Biochemist: The target is the Single Cache domain-containing protein from Spirochaetota.

Target sequence: MKKTKSQFLAMLLLLCCSISFAEELSEKEKKSIVVKLVQRGVEFIKTNGIEKAKEEFANKKGAFLQGEFYLFVLRDDGLTIVNGGVPKLNNKNVIDFKDSNGKYFVKDFIKTANTSGKGWVSYVWPHKITKKMINKNTYIEKIPGTNLLVCGGY

Starting minibinder sequence: MSEYSEAIEYVEKLLEKLSKGETISPEDLEKGYYLLEYGEFDDDEAFDEFFEKFQEFLRMLFKQ

Structure prediction before any mutation:
């Protein structure tokens, strides 16, 4: 029967399309993921405190490591409180980081937090695979009433 | 050779370049930041030594 073959082919095509859509995220999708992740991080700190956030944001099986996406929390003087993707940076001050274009992007994170409360900063950073500097976008949100910034990038 | 040895040797070469007045390229910075985020270090003390030297390099490179 024609319908039986068509249903099987359509199901295979849907499976192939699903696999294709899962392979790469658009810029819009990455931005949405990062904003939601940062917002969830802010709420987690407000509810559970910073000490619990230090543990949970670095938890490889936790809710704050999603593929390539992770959170980092800075104090407004550039001290790393926790970096879920690069735990070795914990307790390191990164205020002097400057990209190859001369941009003090950590100072820009702090400026964004202190002026707008939240926003995006773009800078260049090495890609994991190619090892070359590529454009990176970091979303920052200040936790009101604190000196803490919750950050996430793509 | 371990990534710890390569990372320290790399940063010491950068500091030497600056002391001789040699030009630091974007590629010189790329490797430093790559090691910082993606490098595998034997322990926290190894990373701390790399980080301190790399920060010294950045301060000297961008001195005002």
């Amino acid at each position: 029967m024609k319908k039986t073959k068509s249903q099987f082919l359509a199901m295979l095509l849907l499976l192939c399309c699903s696999i294709s859509f899962a392979e790469e995220l658009s810029e819009k999708e990455k931005k949405s993921i990062v904003v939601k992740l940062v917002q969830r991080g802010v709420e987690f700190i407000k509810t559970n405190g910073i000490e619990k956030a230090k543990e949970e944001f670095a938890n490889k099986k936790g809710a704050f490591l999603q593929g390539e996406f992770y959170l980092f929390v800075l104090r407004d003087d550039g001290l790393t409180i926790v970096n879920g993707g690069v735990p070795k940076l914990n307790n390191k001050n990164v205020i002097d980081f400057k990209d190859s274009n001369g941009k003090y992007f950590v100072k820009d994170f702090i400026k964004t937090a202190n002026t707008s409360g939240k926003g995006w900063v773009s800078y260049v950073w090495p890609h994991k695979i190619t090892k070359k500097m590529i454009n990176k976008n970091t979303y920052i949100e200040k936790i009101p009433g604190t000196n803490l910034l919750v950050c996430g990038g793509y | 050779m371990s990534e710890y040895s390569e990372a320290i040797e790399y940063v010491e070469k950068l500091l030497e370049k600056l002391s001789k007045g040699e030009t630091i390229s974007p590629e010189d910075l790329e490797k430093g930041y790559y090691l910082l985020e993606y490098g595998e270090f034997d322990d926290d003390e190894a990373f701390d030594e790399f980080f301190e030297k790399f920060q010294e390099f950045l301060r000297m490179l961008f001195k005002q």

Structural biologist: Every structure and outcome here is computed, so the verdicts reflect predicted interfaces and not measured affinities.

Biochemist: The first round makes four swaps in the binder: E30D, Y33D, F47G and F62W. What happens?

Structural biologist: Predicted affinity decreases. Binder Y33 lies against target F97, K98, W125 and P126, whereas aspartate reaches only W125 and P126. Glycine gives up F47's contacts with target K88, L89 and K92. D30 gains a hydrogen bond to target S100, and W62 meets target Y104 and K107. Lost aromatic surface may outweigh those gains, though no swap is isolated.

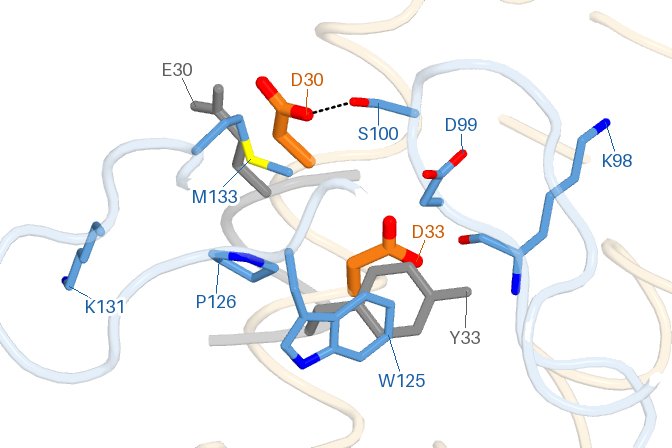
Y33D and E30D near target K98, S100, W125, P126 and M133, with old side chains gray, new ones orange and target residues blue. The close-ups each come from a single predicted structure, whose polar contacts are dashed; the description keeps to bonds found in a majority of the models.

Biochemist: What about L36Y with E37L, in the binder's second helix?

Structural biologist: The pair gives a poorer predicted binder, with no reliable placement on the target. In the incumbent, still the starting design, L36 rests against target L89 and F97, and E37 hydrogen-bonds to target Y70 and W125. Leucine cannot make those side-chain bonds and tyrosine may fit badly, but the effects cannot be separated.

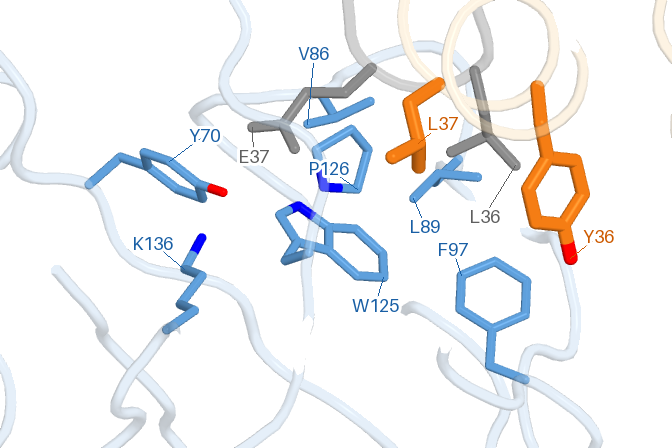
E37L and L36Y beside target Y70, L89, F97 and W125.

Biochemist: And E37Y with Y38T?

Structural biologist: Predicted affinity is about the same. Y37 trades glutamate's hydrogen bonds for contact along target V86 and W125 through K128. T38 only grazes target K131, losing tyrosine's bond to the target P126 backbone, and binder Y34 lets go of target P126 and K128. Gains and losses may cancel, and the incumbent stays.

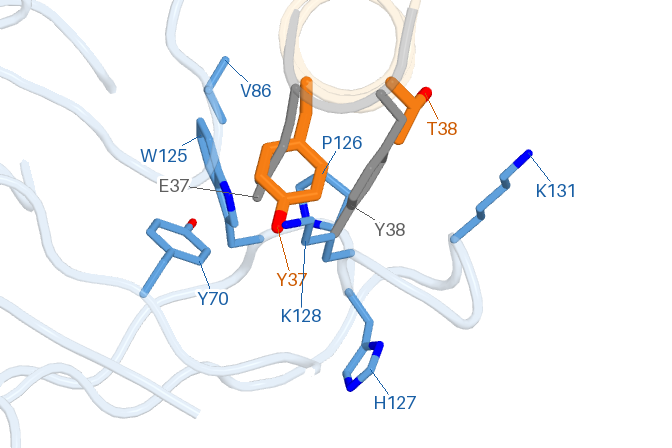
E37Y and Y38T with target V86, W125, P126, K128 and K131.

Biochemist: How does F47L do alone, in the third helix?

Structural biologist: It leaves predicted binding essentially unchanged, so it is not kept. Leucine retains target K88 but loses L89 and K92, while the backbone of binder L36 and E37 picks up hydrogen bonds to target K88. The full ring appears dispensable here.

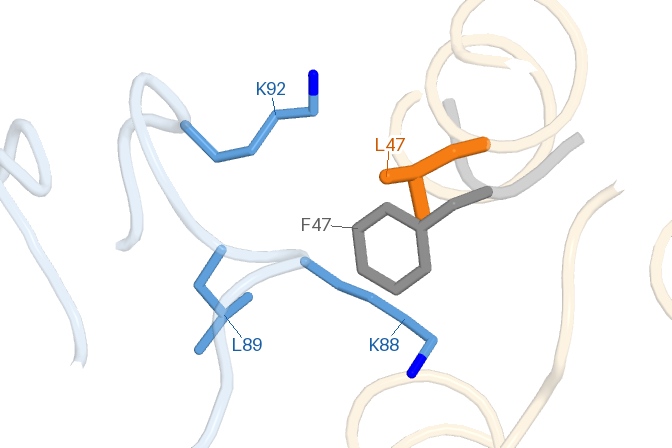
F47L next to target K88, L89 and K92.

Biochemist: Next come E30A, Y34R, L36Y and Y38E.

Structural biologist: That design is less likely to bind, by the model, and its position is uncertain. The swaps remove side chains that hydrogen-bond to the target backbone at M133, K128 and P126, and alter the leucine facing target L89 and F97. R34 also brings positive charge toward target K128 and K131. Any of these could contribute.

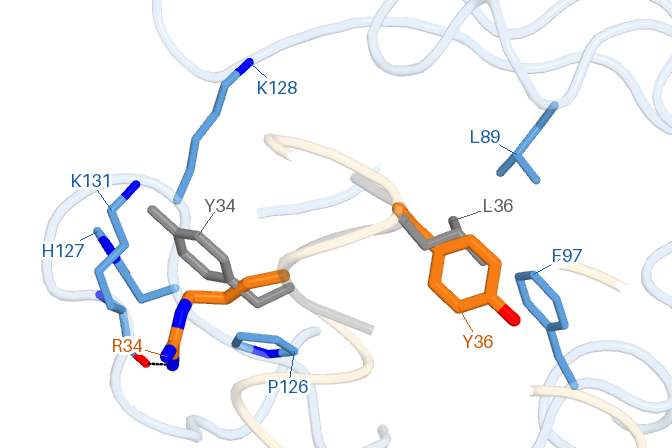
Y34R and L36Y near target L89, F97, P126, K128 and K131.

Biochemist: What comes of E37W, Y38E, F51E and Q55H?

Structural biologist: Predicted affinity decreases sharply, and no dependable complex emerges. Binder F51 normally sits against target L89, K92 and F97, a largely nonpolar surface where a carboxylate would probably be costly. Yet the hydrogen-bonding side chains at binder 37 and 38 change too, as does Q55, which bonds to the target N93 backbone, so the blame is unassigned.

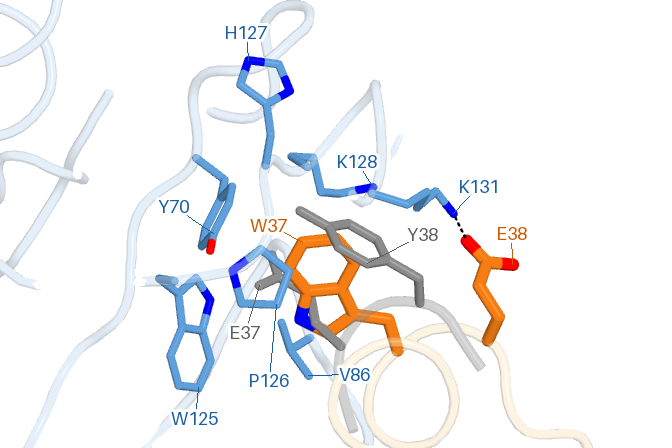
E37W and Y38E beside target Y70, V86, W125, P126 and K128.

Biochemist: Suppose the binder takes P26K, E30R, E37K and F47L.

Structural biologist: It becomes a much poorer predicted binder, without a trustworthy pose. F47L is tolerated alone, which points toward the added positive charges. K37 in particular replaces a hydrogen-bond acceptor at target Y70 and W125, near target K128 and K136. Repulsion is plausible but unproven.

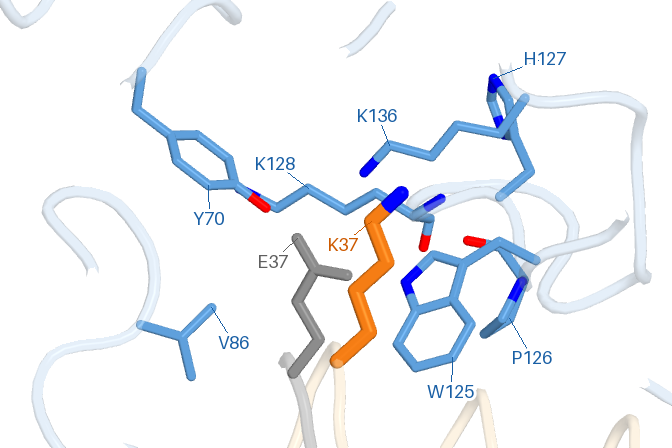
E37K laid onto the earlier design's pose, near target Y70, W125, K128 and K136.

Biochemist: What about E30D together with D42K?

Structural biologist: This is a better predicted binder and becomes the incumbent. The shorter D30 stays against target M133, but its hydrogen bond moves from that residue's backbone to target S100. Binder position 42, in a loop, has no lasting target contact before or after. The new bond may help, though an indirect effect of K42 is also possible. Both swaps carry forward.

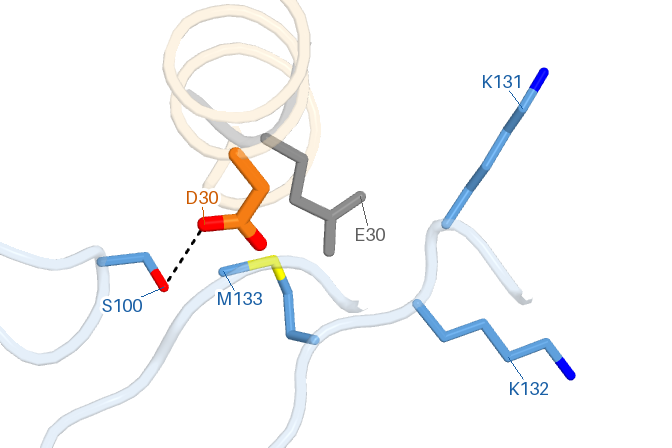
E30D with target S100, K131 and M133.

Biochemist: On that design, how do E37Y, Y38H, F47Y and D48Q fare?

Structural biologist: By the model, binding is far less likely, and the binder cannot be placed with assurance. Glutamine removes the salt bridge between binder D48 and target K92, and Y47 adds a hydroxyl near target L89. The hydrogen bonds from binder E37 and Y38 are disturbed as well. Since E37Y is tolerated in an earlier pair, the combination may be the trouble.

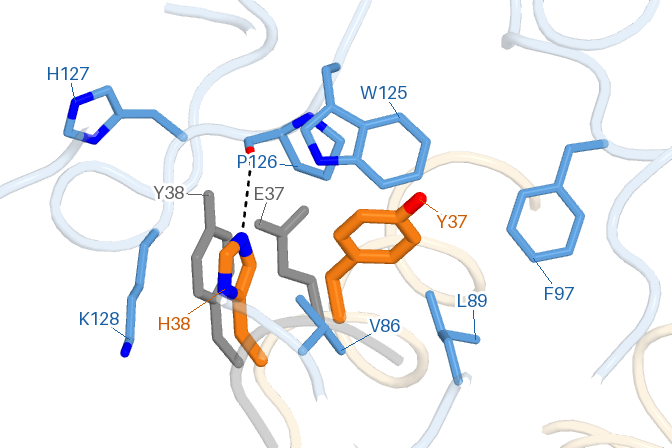
E37Y and Y38H near target V86, W125, P126 and K128.

Biochemist: And D44L with F51Y, both in the third helix?

Structural biologist: Predicted affinity decreases. L44 makes fuller contact with target K88 than aspartate does. Y51 keeps target L89, K92 and F97 and adds a bond to the target N93 backbone, while binder F47 loses target L89. The contacts don't readily explain the decline; losing an acid beside a lysine is one possibility.

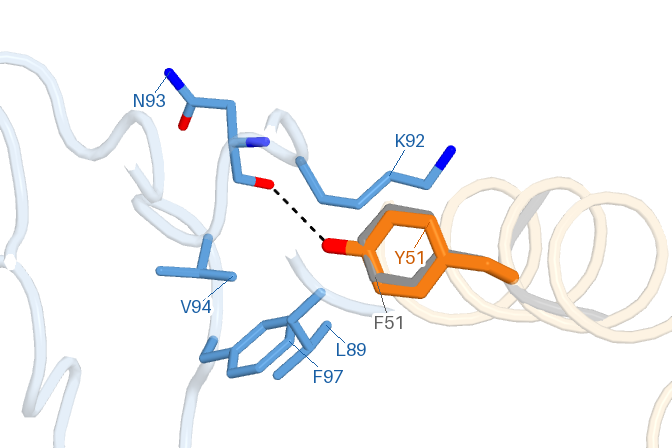
F51Y among target L89, K92, N93 and F97.

Biochemist: What does E37V do by itself?

Structural biologist: Predicted affinity increases, making this the new incumbent. Valine gives up glutamate's bonds to target Y70 and W125 but nestles against target V86, W125 and P126. The backbone at binder 36 and 37 bonds to target K88, and binder Y38 takes over from Y34 at the target K128 backbone. A compact nonpolar group probably suits this patch, sparing the cost of stripping water from a charge.

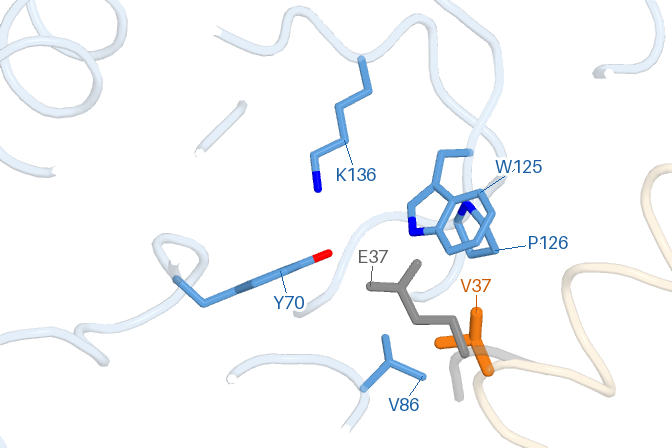
E37V beside target Y70, V86, W125 and P126.

Biochemist: Then V37Y with F62L?

Structural biologist: The result is a poorer predicted binder. Y37 reaches target L89 and F97 but loses P126. Binder L36 loses target L89, and binder Y38 its bonds to the target H127 and K128 backbone. L62 keeps target D96 and Y104 but not K98. The ring at 37 may displace its neighbours, although F62L could contribute.

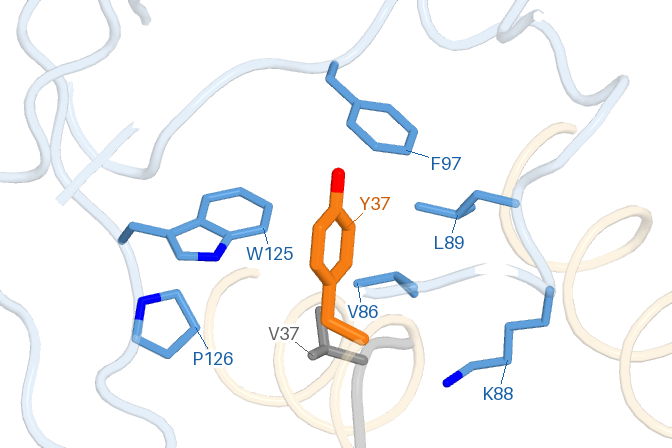
V37Y with target V86, L89, F97, W125 and P126.

Biochemist: How about Y38Q alone?

Structural biologist: There is no real change in predicted affinity, and the incumbent stands. Glutamine leaves target P126, H127 and K128 and hydrogen-bonds to target K131 instead. A polar partner for that lysine seems able to stand in for the ring.

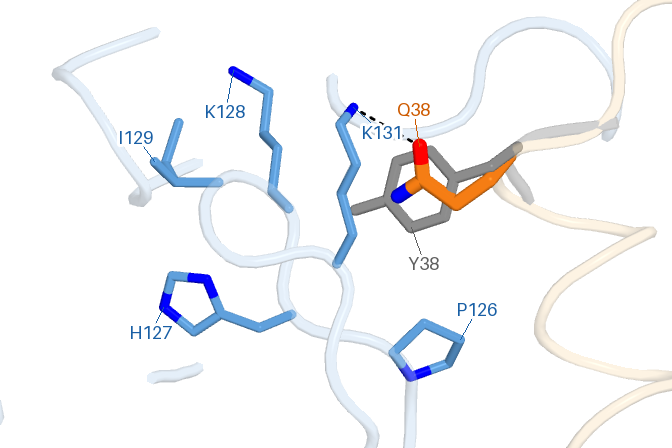
Y38Q near target P126, H127, K128 and K131.

Biochemist: And L29Q, early in the second helix?

Structural biologist: That variant is much less likely to bind, by the model. Glutamine keeps leucine's contact with target S100 and even adds hydrogen bonds to the target backbone at K98 and D99, so the contacts don't account for the drop. Perhaps a nonpolar side chain is needed here to exclude water or support the binder's fold.

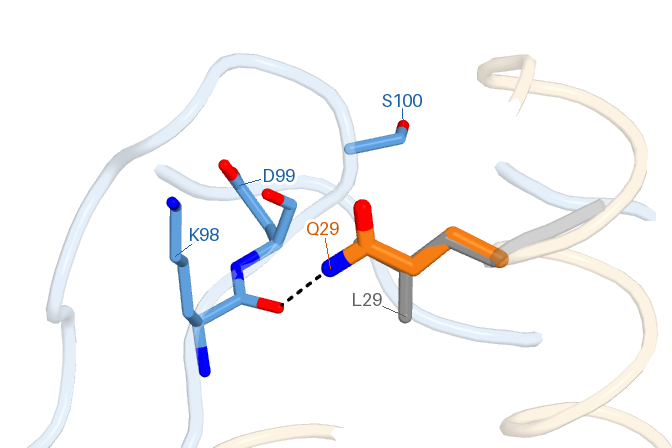
L29Q beside target K98, D99 and S100.

Biochemist: What follows from P26G and L35M?

Structural biologist: Predicted binding holds about level, and neither is adopted. Before and after, binder 26 only brushes target S100 and binder 35 only brushes target K88. Both seem too peripheral for these swaps to matter.

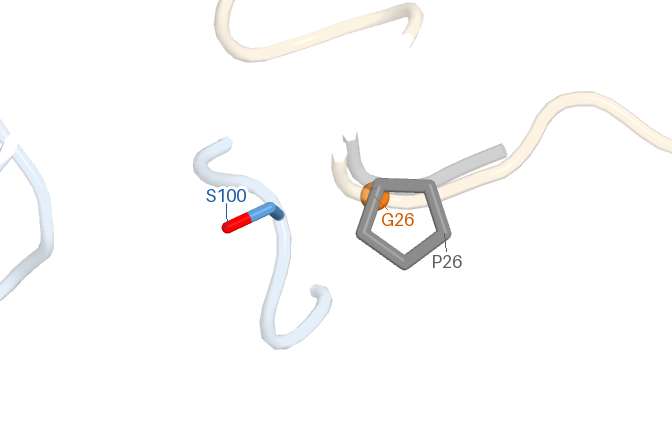
P26G near target S100.

Biochemist: What if D30K reverses the charge at position 30?

Structural biologist: The design is about as likely to bind, by the model, so D30 stays. Lysine loses the hydrogen bond to target S100 but lies against both S100 and M133. Neither that bond nor the negative charge appears essential, which cautions against crediting them for the earlier gain.

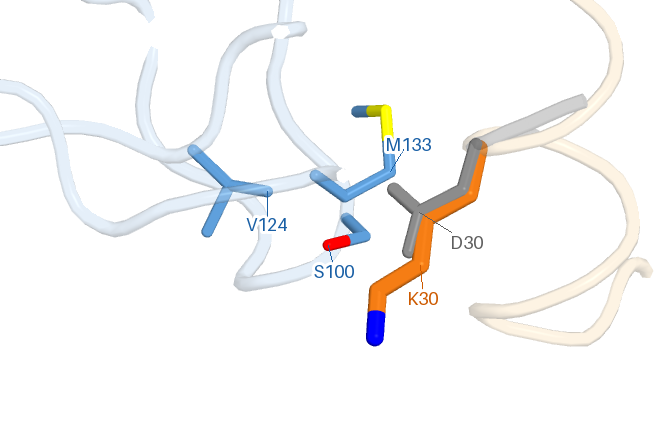
D30K with target S100, V124 and M133.

Biochemist: Now L36Y with F41T?

Structural biologist: Predicted affinity decreases steeply. Y36 keeps target F97 and its backbone bond to target K88 but loses L89. Binder Y33 slips off target P126, and T41 loses phenylalanine's faint contact with target K88. Every design containing L36Y fares worse, suggesting that leucine fits this spot better, though that swap never comes alone.

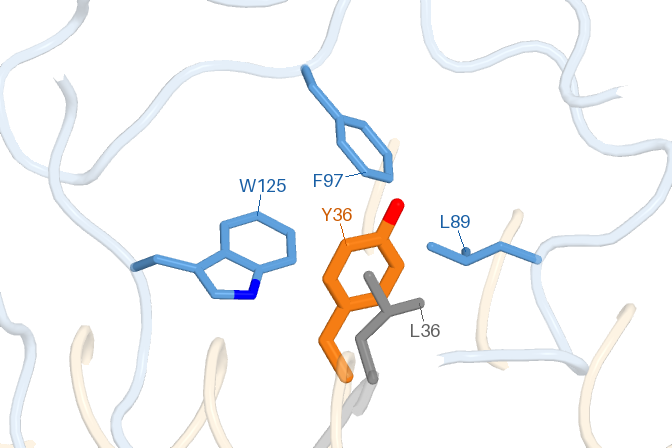
L36Y against target L89, F97 and W125.

Biochemist: What about Y33L, Y38E, D48Q and F62D?

Structural biologist: Predicted affinity hardly moves, and the incumbent remains. L33 abandons tyrosine's contacts around target F97 and W125 for D99 and M133, while binder F54 moves against target F97. E38 forms a salt bridge with target K131, Q48 holds target K92 through a hydrogen bond, and D62 bonds to target Y104. These new contacts may compensate for the lost rings.

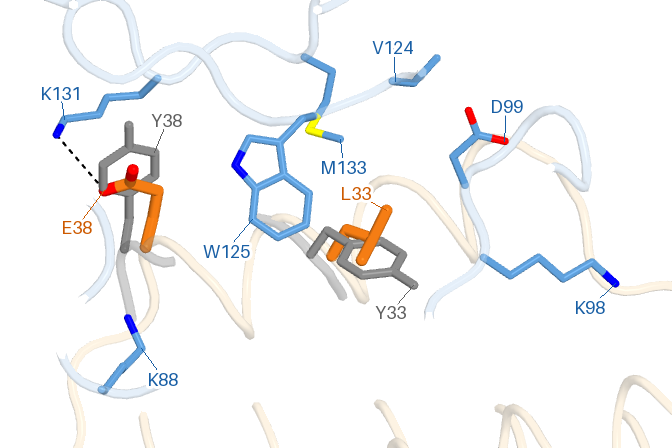
Y33L and Y38E near target K98, D99, W125, K131 and M133.

Biochemist: And L29I, Y34I, Y38D and F62A?

Structural biologist: Together they make a better predicted binder, and all are kept. I29 preserves a nonpolar contact with target S100. I34 settles against target M133, whereas tyrosine only skims P126 and K131. D38 exchanges backbone bonds at target H127 and K128 for a salt bridge with K131. A62 largely withdraws from the target, and the binder's backbone bonds to target K88 disappear. The methionine contact and charge pair are plausible benefits, but neither is isolated.

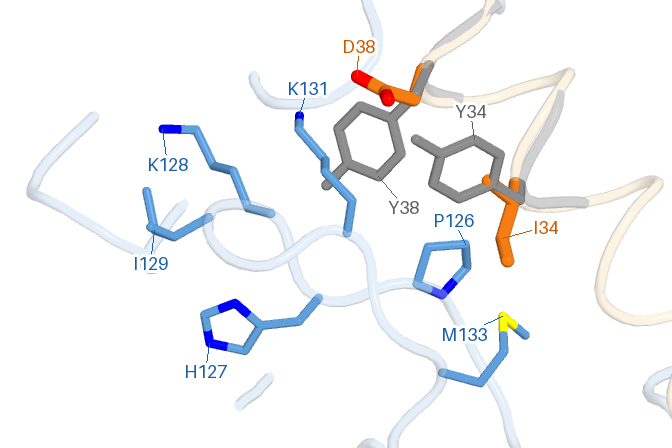
Y38D and Y34I beside target P126, K128, K131 and M133.

Biochemist: Which design is best overall?

Structural biologist: That one, carrying L29I, E30D, Y34I, E37V, Y38D, D42K and F62A. It is a far better predicted binder than the start, and its interface is modelled with confidence.

Final sequence: MSEYSEAIEYVEKLLEKLSKGETISPEDIDKGYILLVDGEFKDDEAFDEFFEKFQEFLRMLAKQ

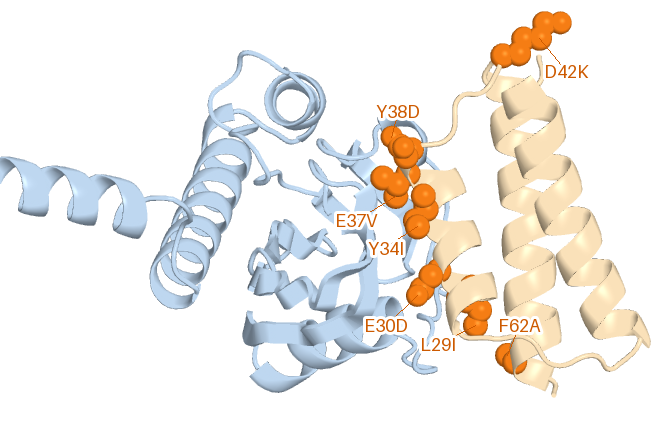
The whole final complex, with the target pale blue, the binder pale orange and side chains that differ from the start as orange spheres.

Biochemist: So what does this target want from a binder?

Structural biologist: The predictions favor a nonpolar centre with polar partners around it. Binder L36 and F51 cover target L89 and F97, with binder L58 also against F97. Compact V37 meets target V86, W125 and P126, and it is the only swap to improve predicted binding on its own. Binder Y33 spans target F97, K98, W125 and P126, though leucine is tolerated there alongside other changes. Binder 29, against target S100, does well with leucine or isoleucine, and I34 offers a nonpolar partner to target M133.

Around that centre, the best design pairs binder D38 with target K131, binder D48 with target K92 and binder R59 with target D96, while binder Q55 bonds to the target N93 backbone. Binder 30 accepts either charge, 47 accepts leucine, and 62 needs no ring.

The clearest thing to avoid is glutamine at binder 29. On evidence from combined swaps, the predictions also disfavor tyrosine at 36, lysine or a large ring in place of V37, and polar replacements for F51. Extra hydrogen bonds alone do not ensure a better predicted binder.